Engineer: The target is a bacterial glutaredoxin: MAKVEIYTRTTCPYCHAAKALLEEKGAEYVEYNIDEDPAKRDEMLARSEGRTTVPEIFINDKLIGGNDNLQELEAEGKLDGLLAE

The starting minibinder is: SREKVKERLRFIAENPDEAIPLLREFLKDVEESDEPKKFKEKHRKIFIKMIEVLEKGEVEFDEELIDLIMKDPIAQIMLTSFVKTLMKKLRER

Here is the predicted structure of the unmutated complex.
Amino acid sequence: MAKVEIYTRTTCPYCHAAKALLEEKGAEYVEYNIDEDPAKRDEMLARSEGRTTVPEIFINDKLIGGNDNLQELEAEGKLDGLLAE
Amino acid sequence: SREKVKERLRFIAENPDEAIPLLREFLKDVEESDEPKKFKEKHRKIFIKMIEVLEKGEVEFDEELIDLIMKDPIAQIMLTSFVKTLMKKLRER
């Protein structure tokens, strides 16, 4: 099973959308709320390759990007394969 | 369901002092997100309309807004998440 990490903010509607898709797929994920944990905000920025927005999603330590990137992977039929690695 | 959407909207309208600032926070996060502009504009419109209704002291939302939410699974997630967050803020005050 893939290691899935998502950085979020409580008021981020698209963070909730990304989590809903992951849950629909039956994926387990670790959520880091960057408003509740400032160290996780710094961590997100350090590994995000210039991205500064939430949601920020990693699958097996590979930067996927945000909700639009995750939704596109699903639309292309690629998300199931990534989650199965 | 449409009835759940109406119930959630009514709950929000019953708590305007707490809901309006929170709606503005959700709106800011929509505006600052990396989503496609046309997609963000649709969701931005929903939050702005909710704020307008509450600022006028109204408790009813028109059927057009309800229809927009019903047709949009992401908007339904946003509404549910907003209500959960609002309920948490009400318990904390």
């Amino acid at each position: 099973m893939a290691k899935v990490e998502i950085y979020t903010r409580t008021t981020c509607p698209y963070c909730h959308a990304a989590k809903a898709l992951l849950e629909e797929k039956g994926a387990e994920y670790v959520e880091y709320n960057i408003d509740e944990d400032p160290a996780k905000r710094d961590e997100m920025l350090a590994r995000s390759e210039g991205r500064t927005t939430v949601p920020e999603i990693f699958i097996n330590d590979k930067l996927i990007g945000g909700n639009d990137n995750l939704q596109e992977l699903e639309a292309e039929g690629k998300l199931d394969g990534l989650l199965a690695e | 369901s449409r009835e759940k959407v109406k119930e959630r909207l009514r709950f929000i309208a019953e708590n305007p002092d707490e809901a309006i600032p929170l709606l503005r926070e959700f709106l800011k996060d929509v505006e600052e997100s990396d989503e496609p502009k046309k997609f963000k504009e649709k969701h931005r419109k929903i939050f702005i309309k909710m704020i307008e209704v509450l600022e006028k002291g109204e408790v009813e939302f028109d059927e057009e807004l309800i229809d927009l939410i019903m047709k949009d699974p992401i908007a339904q997630i946003m509404l549910t998440s907003f209500v959960k967050t609002l309920m948490k803020k009400l318990r904390e005050r």

Analyst: Every structure and binding outcome here comes from computation, with nothing measured.

Engineer: What does F26T+E35Q do to the binder?

Analyst: Predicted binding is weaker. Originally, Phe26 in binder helix 2 rests on target Thr11 and Pro13, while loop residue Glu35 hydrogen-bonds to target Asn67 and the Asp68 backbone. The mutant cannot be placed reliably, so its contacts are unknown. The starting design remains the incumbent, the base for further edits.

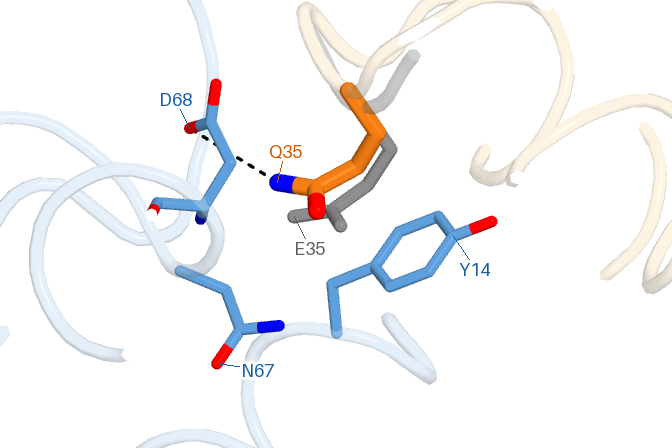
E35Q is shown with target Tyr14, Asn67 and Asp68, with the old side chain gray, the new one orange and target residues blue. Only one of the repeated predictions is pictured each time, with dashes for its possible hydrogen bonds; the discussion ignores those that don't recur across predictions.

Engineer: How about L22A+F39T?

Analyst: That gives a predicted loss. Leu22 in helix 2 grazes target Thr11, and Phe39 in helix 3 leans on target Tyr14. With both shortened, the binding arrangement is uncertain, and neither edit can be singled out.

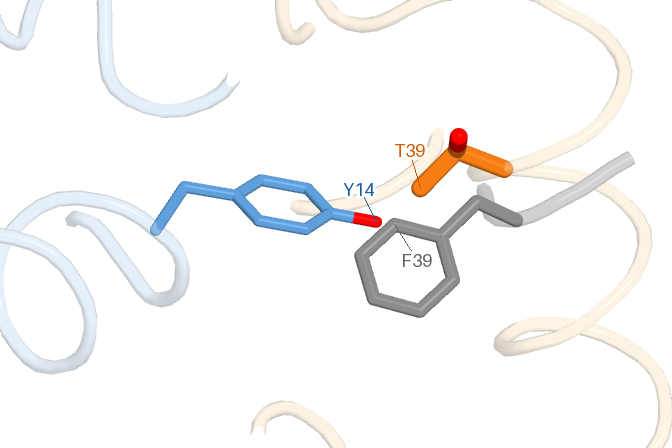
F39T is shown with target Tyr14.

Engineer: And D29W+S33L?

Analyst: Predicted binding weakens. Asp29 in helix 2 forms a salt bridge with target Arg9 and hydrogen-bonds to Thr11 and the Cys12 backbone, while loop residue Ser33 touches target Tyr14. Tryptophan cannot reproduce that carboxylate network, a plausible cause, though the edits come together and yield no dependable pose.

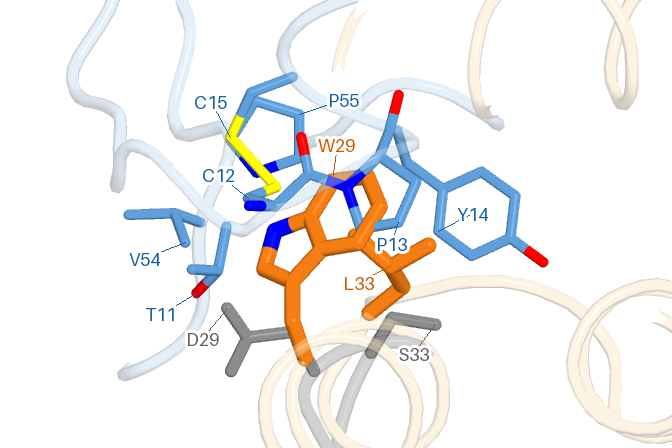
D29W+S33L is laid onto the earlier design's pose, near target Thr11, Cys12, Pro13 and Tyr14.

Engineer: What happens with R24K+T80R?

Analyst: Predicted binding is essentially unchanged, so the incumbent stays. These positions, in helices 2 and 5, make no consistent target contact before or after.

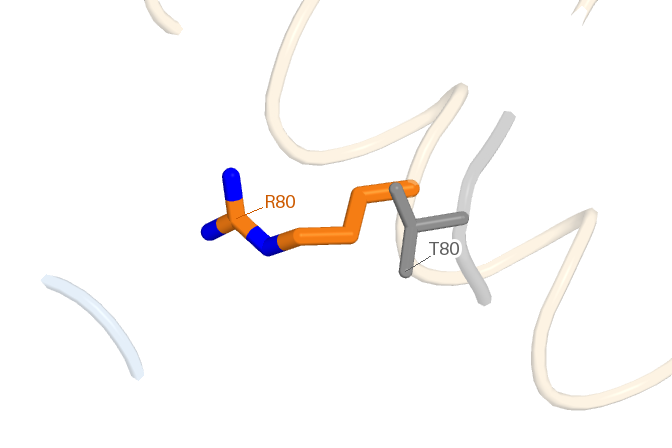
T80R is shown, with no target residue close enough to draw.

Engineer: What about F39S?

Analyst: Predicted binding is stronger, and this becomes the incumbent. Serine only brushes target Tyr14, where phenylalanine packed against it. Reduced contact does not itself explain a gain, though the small side chain may let its neighbors settle around the tyrosine. The earlier loss with L22A+F39T could then reflect L22A or threonine's branched shape.

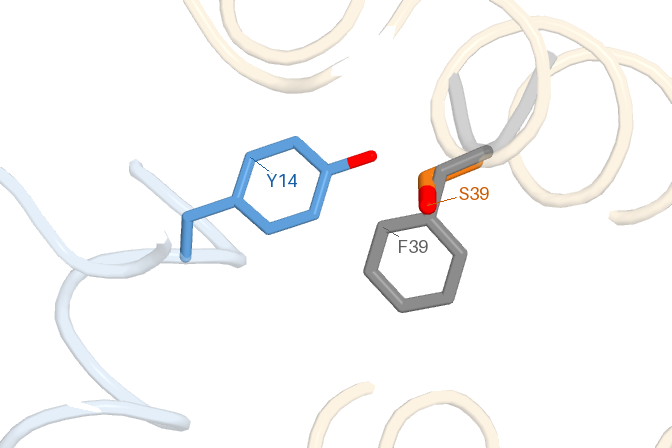
F39S is shown with target Tyr14.

Engineer: On that background, L22F+E25Q?

Analyst: The predicted loss is large. Phe22 loses leucine's light touch on target Thr11, while Gln25, also in helix 2, packs there as glutamate did. Binder Phe26 leaves Thr11, and binder Asp29 loses its links to target Arg9 and the Cys12 backbone. Despite new packing on target Pro13 and Ala17, helix 2 seems less well seated.

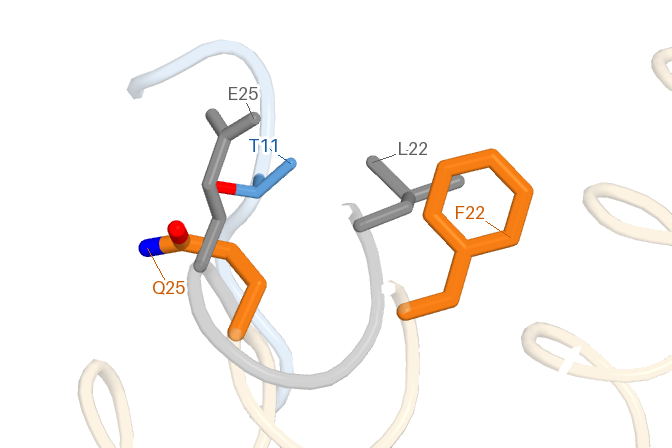
L22F+E25Q is shown with target Thr11.

Engineer: How does I77V+S81Y in helix 5 fare?

Analyst: It has weaker predicted binding. Val77 keeps target Ala20 but loses His16, and Tyr81 lies against His16 without serine's hydrogen bond. Farther away, binder Asp29 loses its salt bridge to target Arg9 and hydrogen bond to Thr11. Either edit could be responsible.

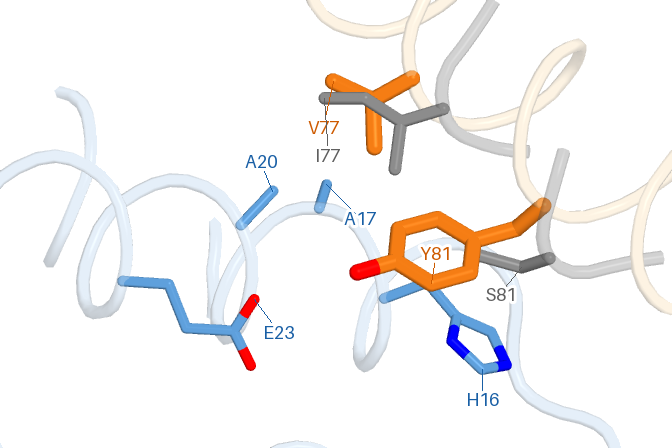
I77V+S81Y is shown with target His16, Ala17, Ala20 and Glu23.

Engineer: And P36S in the loop?

Analyst: A predicted loss follows. Proline sits against target Asp68, which serine hardly reaches. Proline also restricts the backbone, so it may help position the neighboring binder Glu35.

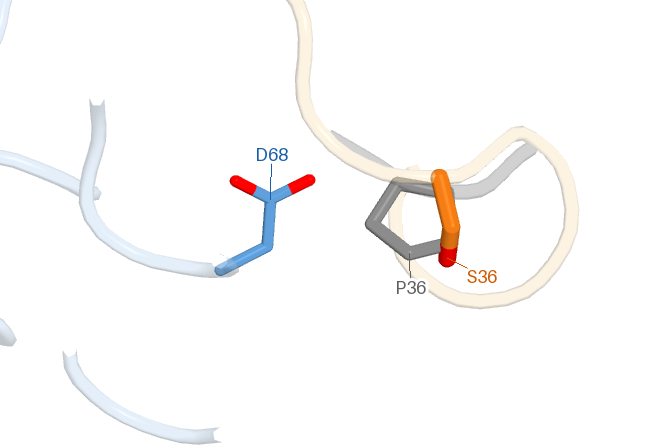
P36S is shown with target Asp68.

Engineer: What comes of D34P+S81A?

Analyst: Predicted binding holds about level, and the incumbent is kept. Loop residue Asp34 has a salt bridge to target Arg51 and a hydrogen bond to Thr53, but lies near the negative Asp68. Proline simply packs against Thr53. Ala81 still touches target His16, without a hydrogen bond. Those polar links may be dispensable, or relief of repulsion may offset their loss.

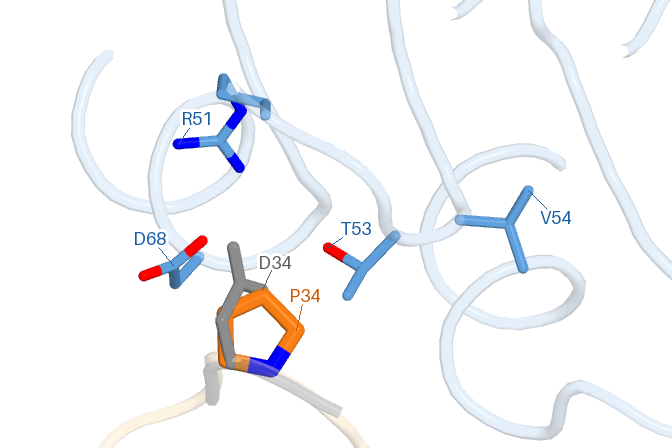
D34P is shown with target Arg51, Thr53, Val54 and Asp68.

Engineer: What about E35D+I77E?

Analyst: Predicted binding is far weaker, with no trustworthy placement. One edit shortens the side chain reaching target Asn67 and Asp68, and the other puts a charge where isoleucine covered target His16 and Ala20. Both could plausibly hurt.

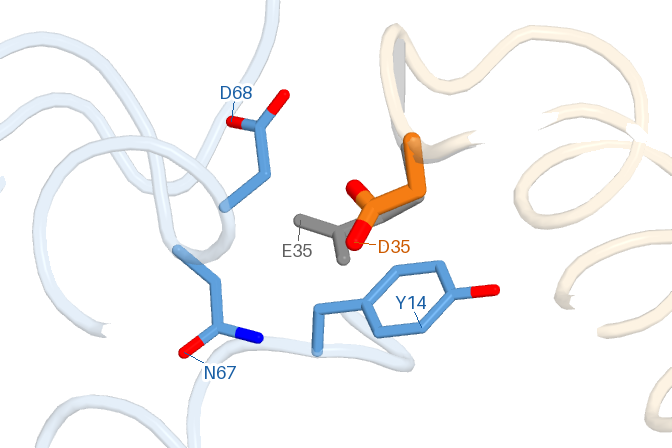
E35D is shown with target Tyr14, Asn67 and Asp68.

Engineer: How does F26M do?

Analyst: It brings a predicted loss. Methionine still meets target Thr11 and Pro13, although binder Asp29 stops packing against Thr11. A flat, rigid ring probably fits this patch better than a flexible chain.

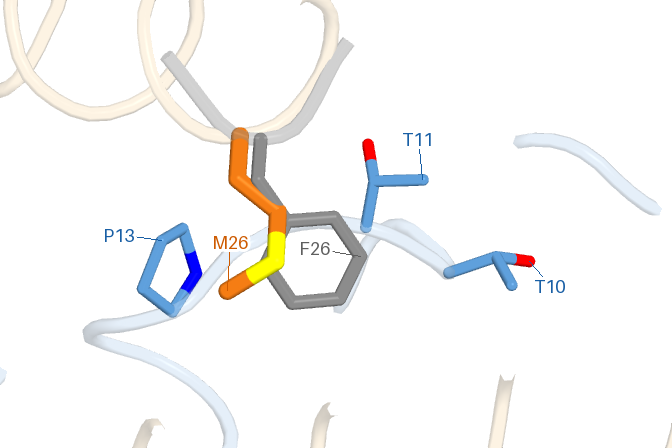
F26M is shown with target Thr10, Thr11 and Pro13.

Engineer: And L22Y?

Analyst: Predicted binding is weaker. Tyrosine loses leucine's slight contact with target Thr11, binder Asp29 loses its Arg9 salt bridge, and binder Phe47 comes off target Pro13. That bridge also disappears in the mutant containing Phe22, suggesting that a ring here disturbs the nearby interface.

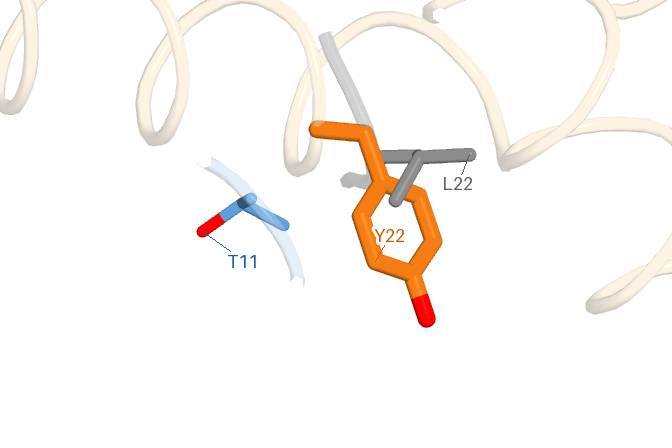
L22Y is shown with target Thr11.

Engineer: What does E25A+I77V give?

Analyst: A predicted gain, and both edits join F39S in the incumbent. Ala25 still contacts target Thr11, and Val77 retains target His16 and Ala20, so the contacts offer no explanation. Alanine's preference for helices might contribute, but neither edit is isolated. Valine is evidently acceptable here, which casts suspicion on S81Y in the earlier pair.

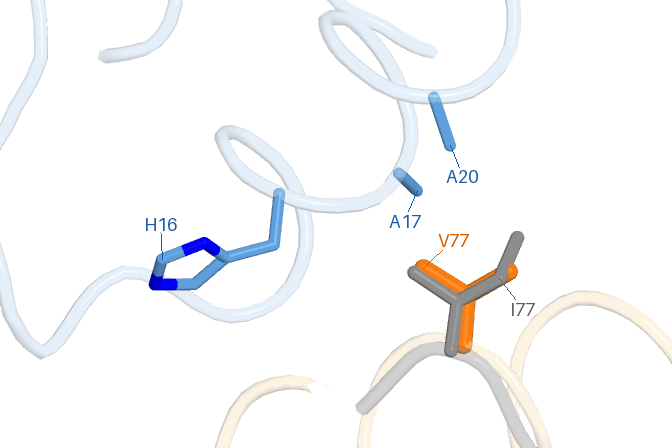
I77V is shown with target His16, Ala17 and Ala20.

Engineer: How about D34G+T85L?

Analyst: Predicted binding strengthens, and both edits carry forward. Gly34 gives up the bonds to target Arg51 and Thr53, but also removes a negative charge near Asp68. In helix 5, Leu85 settles against target Thr10, where threonine only skimmed Thr10 and His16. Better packing, less repulsion or a freer loop could each contribute.

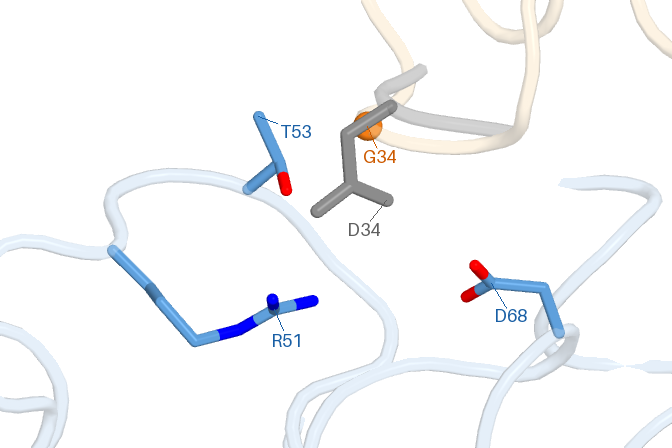
D34G is shown with target Arg51, Thr53 and Asp68.

Engineer: What does F26M do on this incumbent?

Analyst: It is again a predicted loss. Methionine keeps the contacts with target Thr11 and Pro13, but binder Leu85 no longer packs against target Thr10. Phenylalanine is thus preferred in both backgrounds.

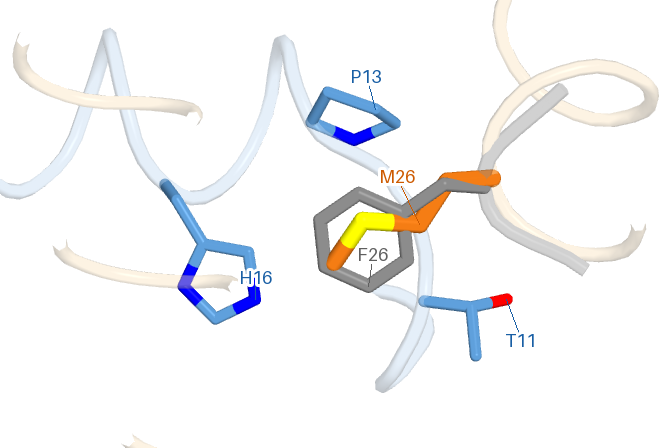
F26M is shown with target Thr11, Pro13 and His16.

Engineer: And E35D alone?

Analyst: Predicted binding is much weaker. Aspartate keeps contact with target Tyr14 and a hydrogen bond to Asn67, but loses the packing and backbone hydrogen bonds at Asn67 and Asp68. It appears too short to reach that backbone, while its charge remains close to the like charge of Asp68.

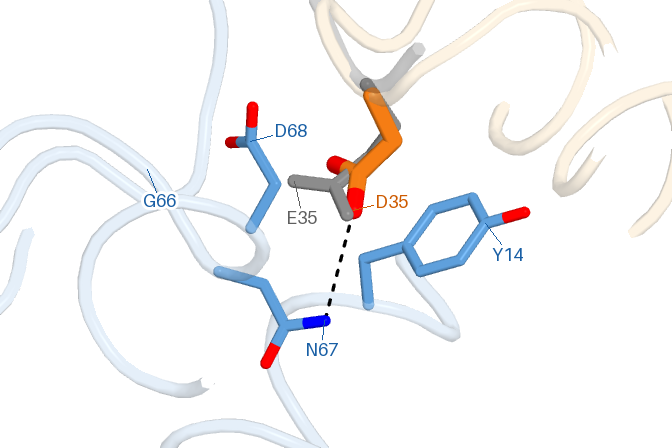
E35D is shown with target Tyr14, Gly66, Asn67 and Asp68.

Engineer: What happens with A25L+F47G?

Analyst: The result is a predicted loss. Leu25 touches target Thr11 as alanine did, whereas Gly47 in helix 3 loses the ring's contact with target Pro13. Glycine may also leave a cavity and loosen the helix, though the pairing prevents firm attribution.

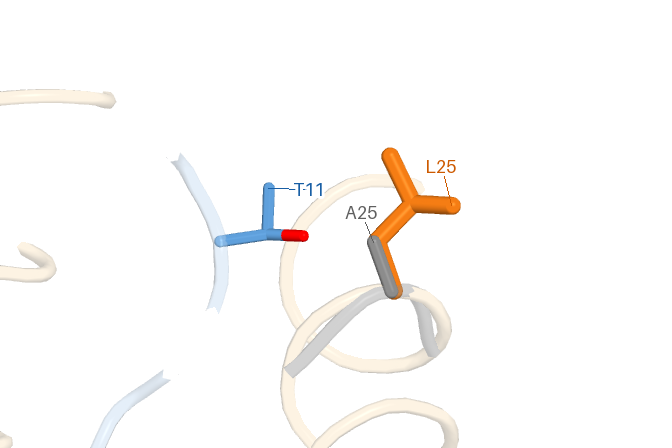
A25L is shown with target Thr11.

Engineer: What about E35H?

Analyst: That produces a large predicted loss. Histidine preserves packing against target Tyr14, Asn67 and Asp68, and hydrogen bonds to Asn67 and the Asp68 backbone, but loses the one to the Asn67 backbone. Removing the like charge does not compensate. A carboxylate probably suits this site because it accepts hydrogen bonds well from backbone amides.

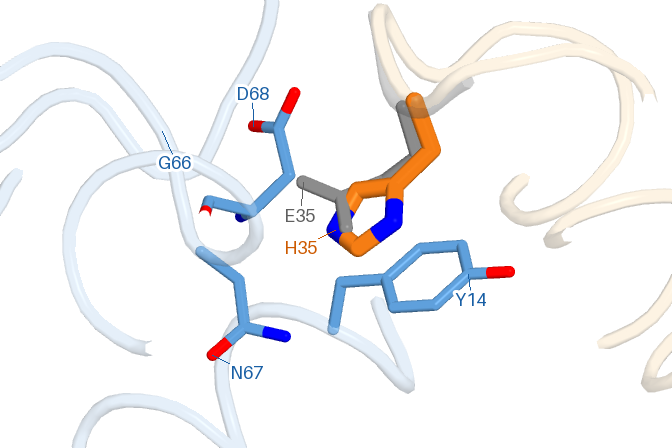
E35H is shown with target Tyr14, Gly66, Asn67 and Asp68.

Engineer: Which design comes out best overall?

Analyst: The incumbent carrying E25A+D34G+F39S+I77V+T85L, with far stronger predicted binding than the start and a confidently modelled interface: SREKVKERLRFIAENPDEAIPLLRAFLKDVEESGEPKKSKEKHRKIFIKMIEVLEKGEVEFDEELIDLIMKDPIAQVMLTSFVKLLMKKLRER

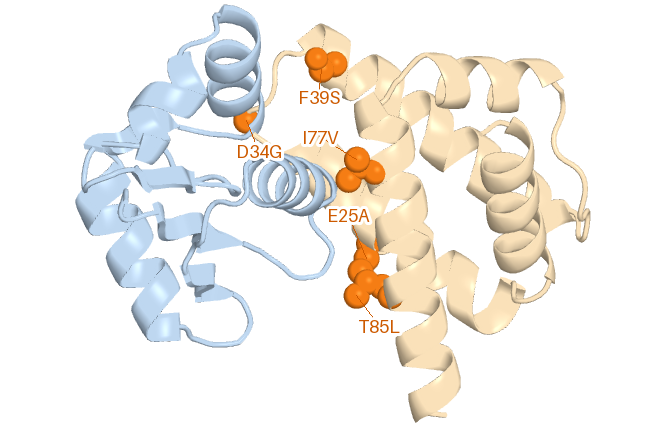
The final complex is shown with the target pale blue, the binder pale orange and side chains that differ from the start as orange spheres.

Engineer: What does this target want from a binder?

Analyst: The predictions favor two well-placed carboxylates and close packing around target Pro13 and Tyr14. Binder Glu35 has the clearest support, apparently needing both its length and its carboxylate to engage target Asn67 and Asp68. Binder Asp29 links target Arg9, Thr11 and Cys12, and several predicted losses coincide with disruption of that network, although it is never edited alone.

Binder Phe26, Val30, Phe47 and Met78 give target Pro13 a hydrophobic cover, with phenylalanine preferred over methionine at 26. Target Tyr14 hydrogen-bonds to binder His43 and the backbone of Ser39, where serine is favored over phenylalanine. Keep binder Pro36 and Leu22. Binder Ala25 with Val77, and Gly34 with Leu85, are supported only as pairs, the valine and leucine supplying nonpolar contact with target Ala20 and Thr10.

The predictions argue against aspartate or histidine at binder position 35, serine at 36 and aromatic rings at 22. Less certainly, since these come only in paired edits, they disfavor bulk at 29 or 81, negative charge at 77 and glycine at 47.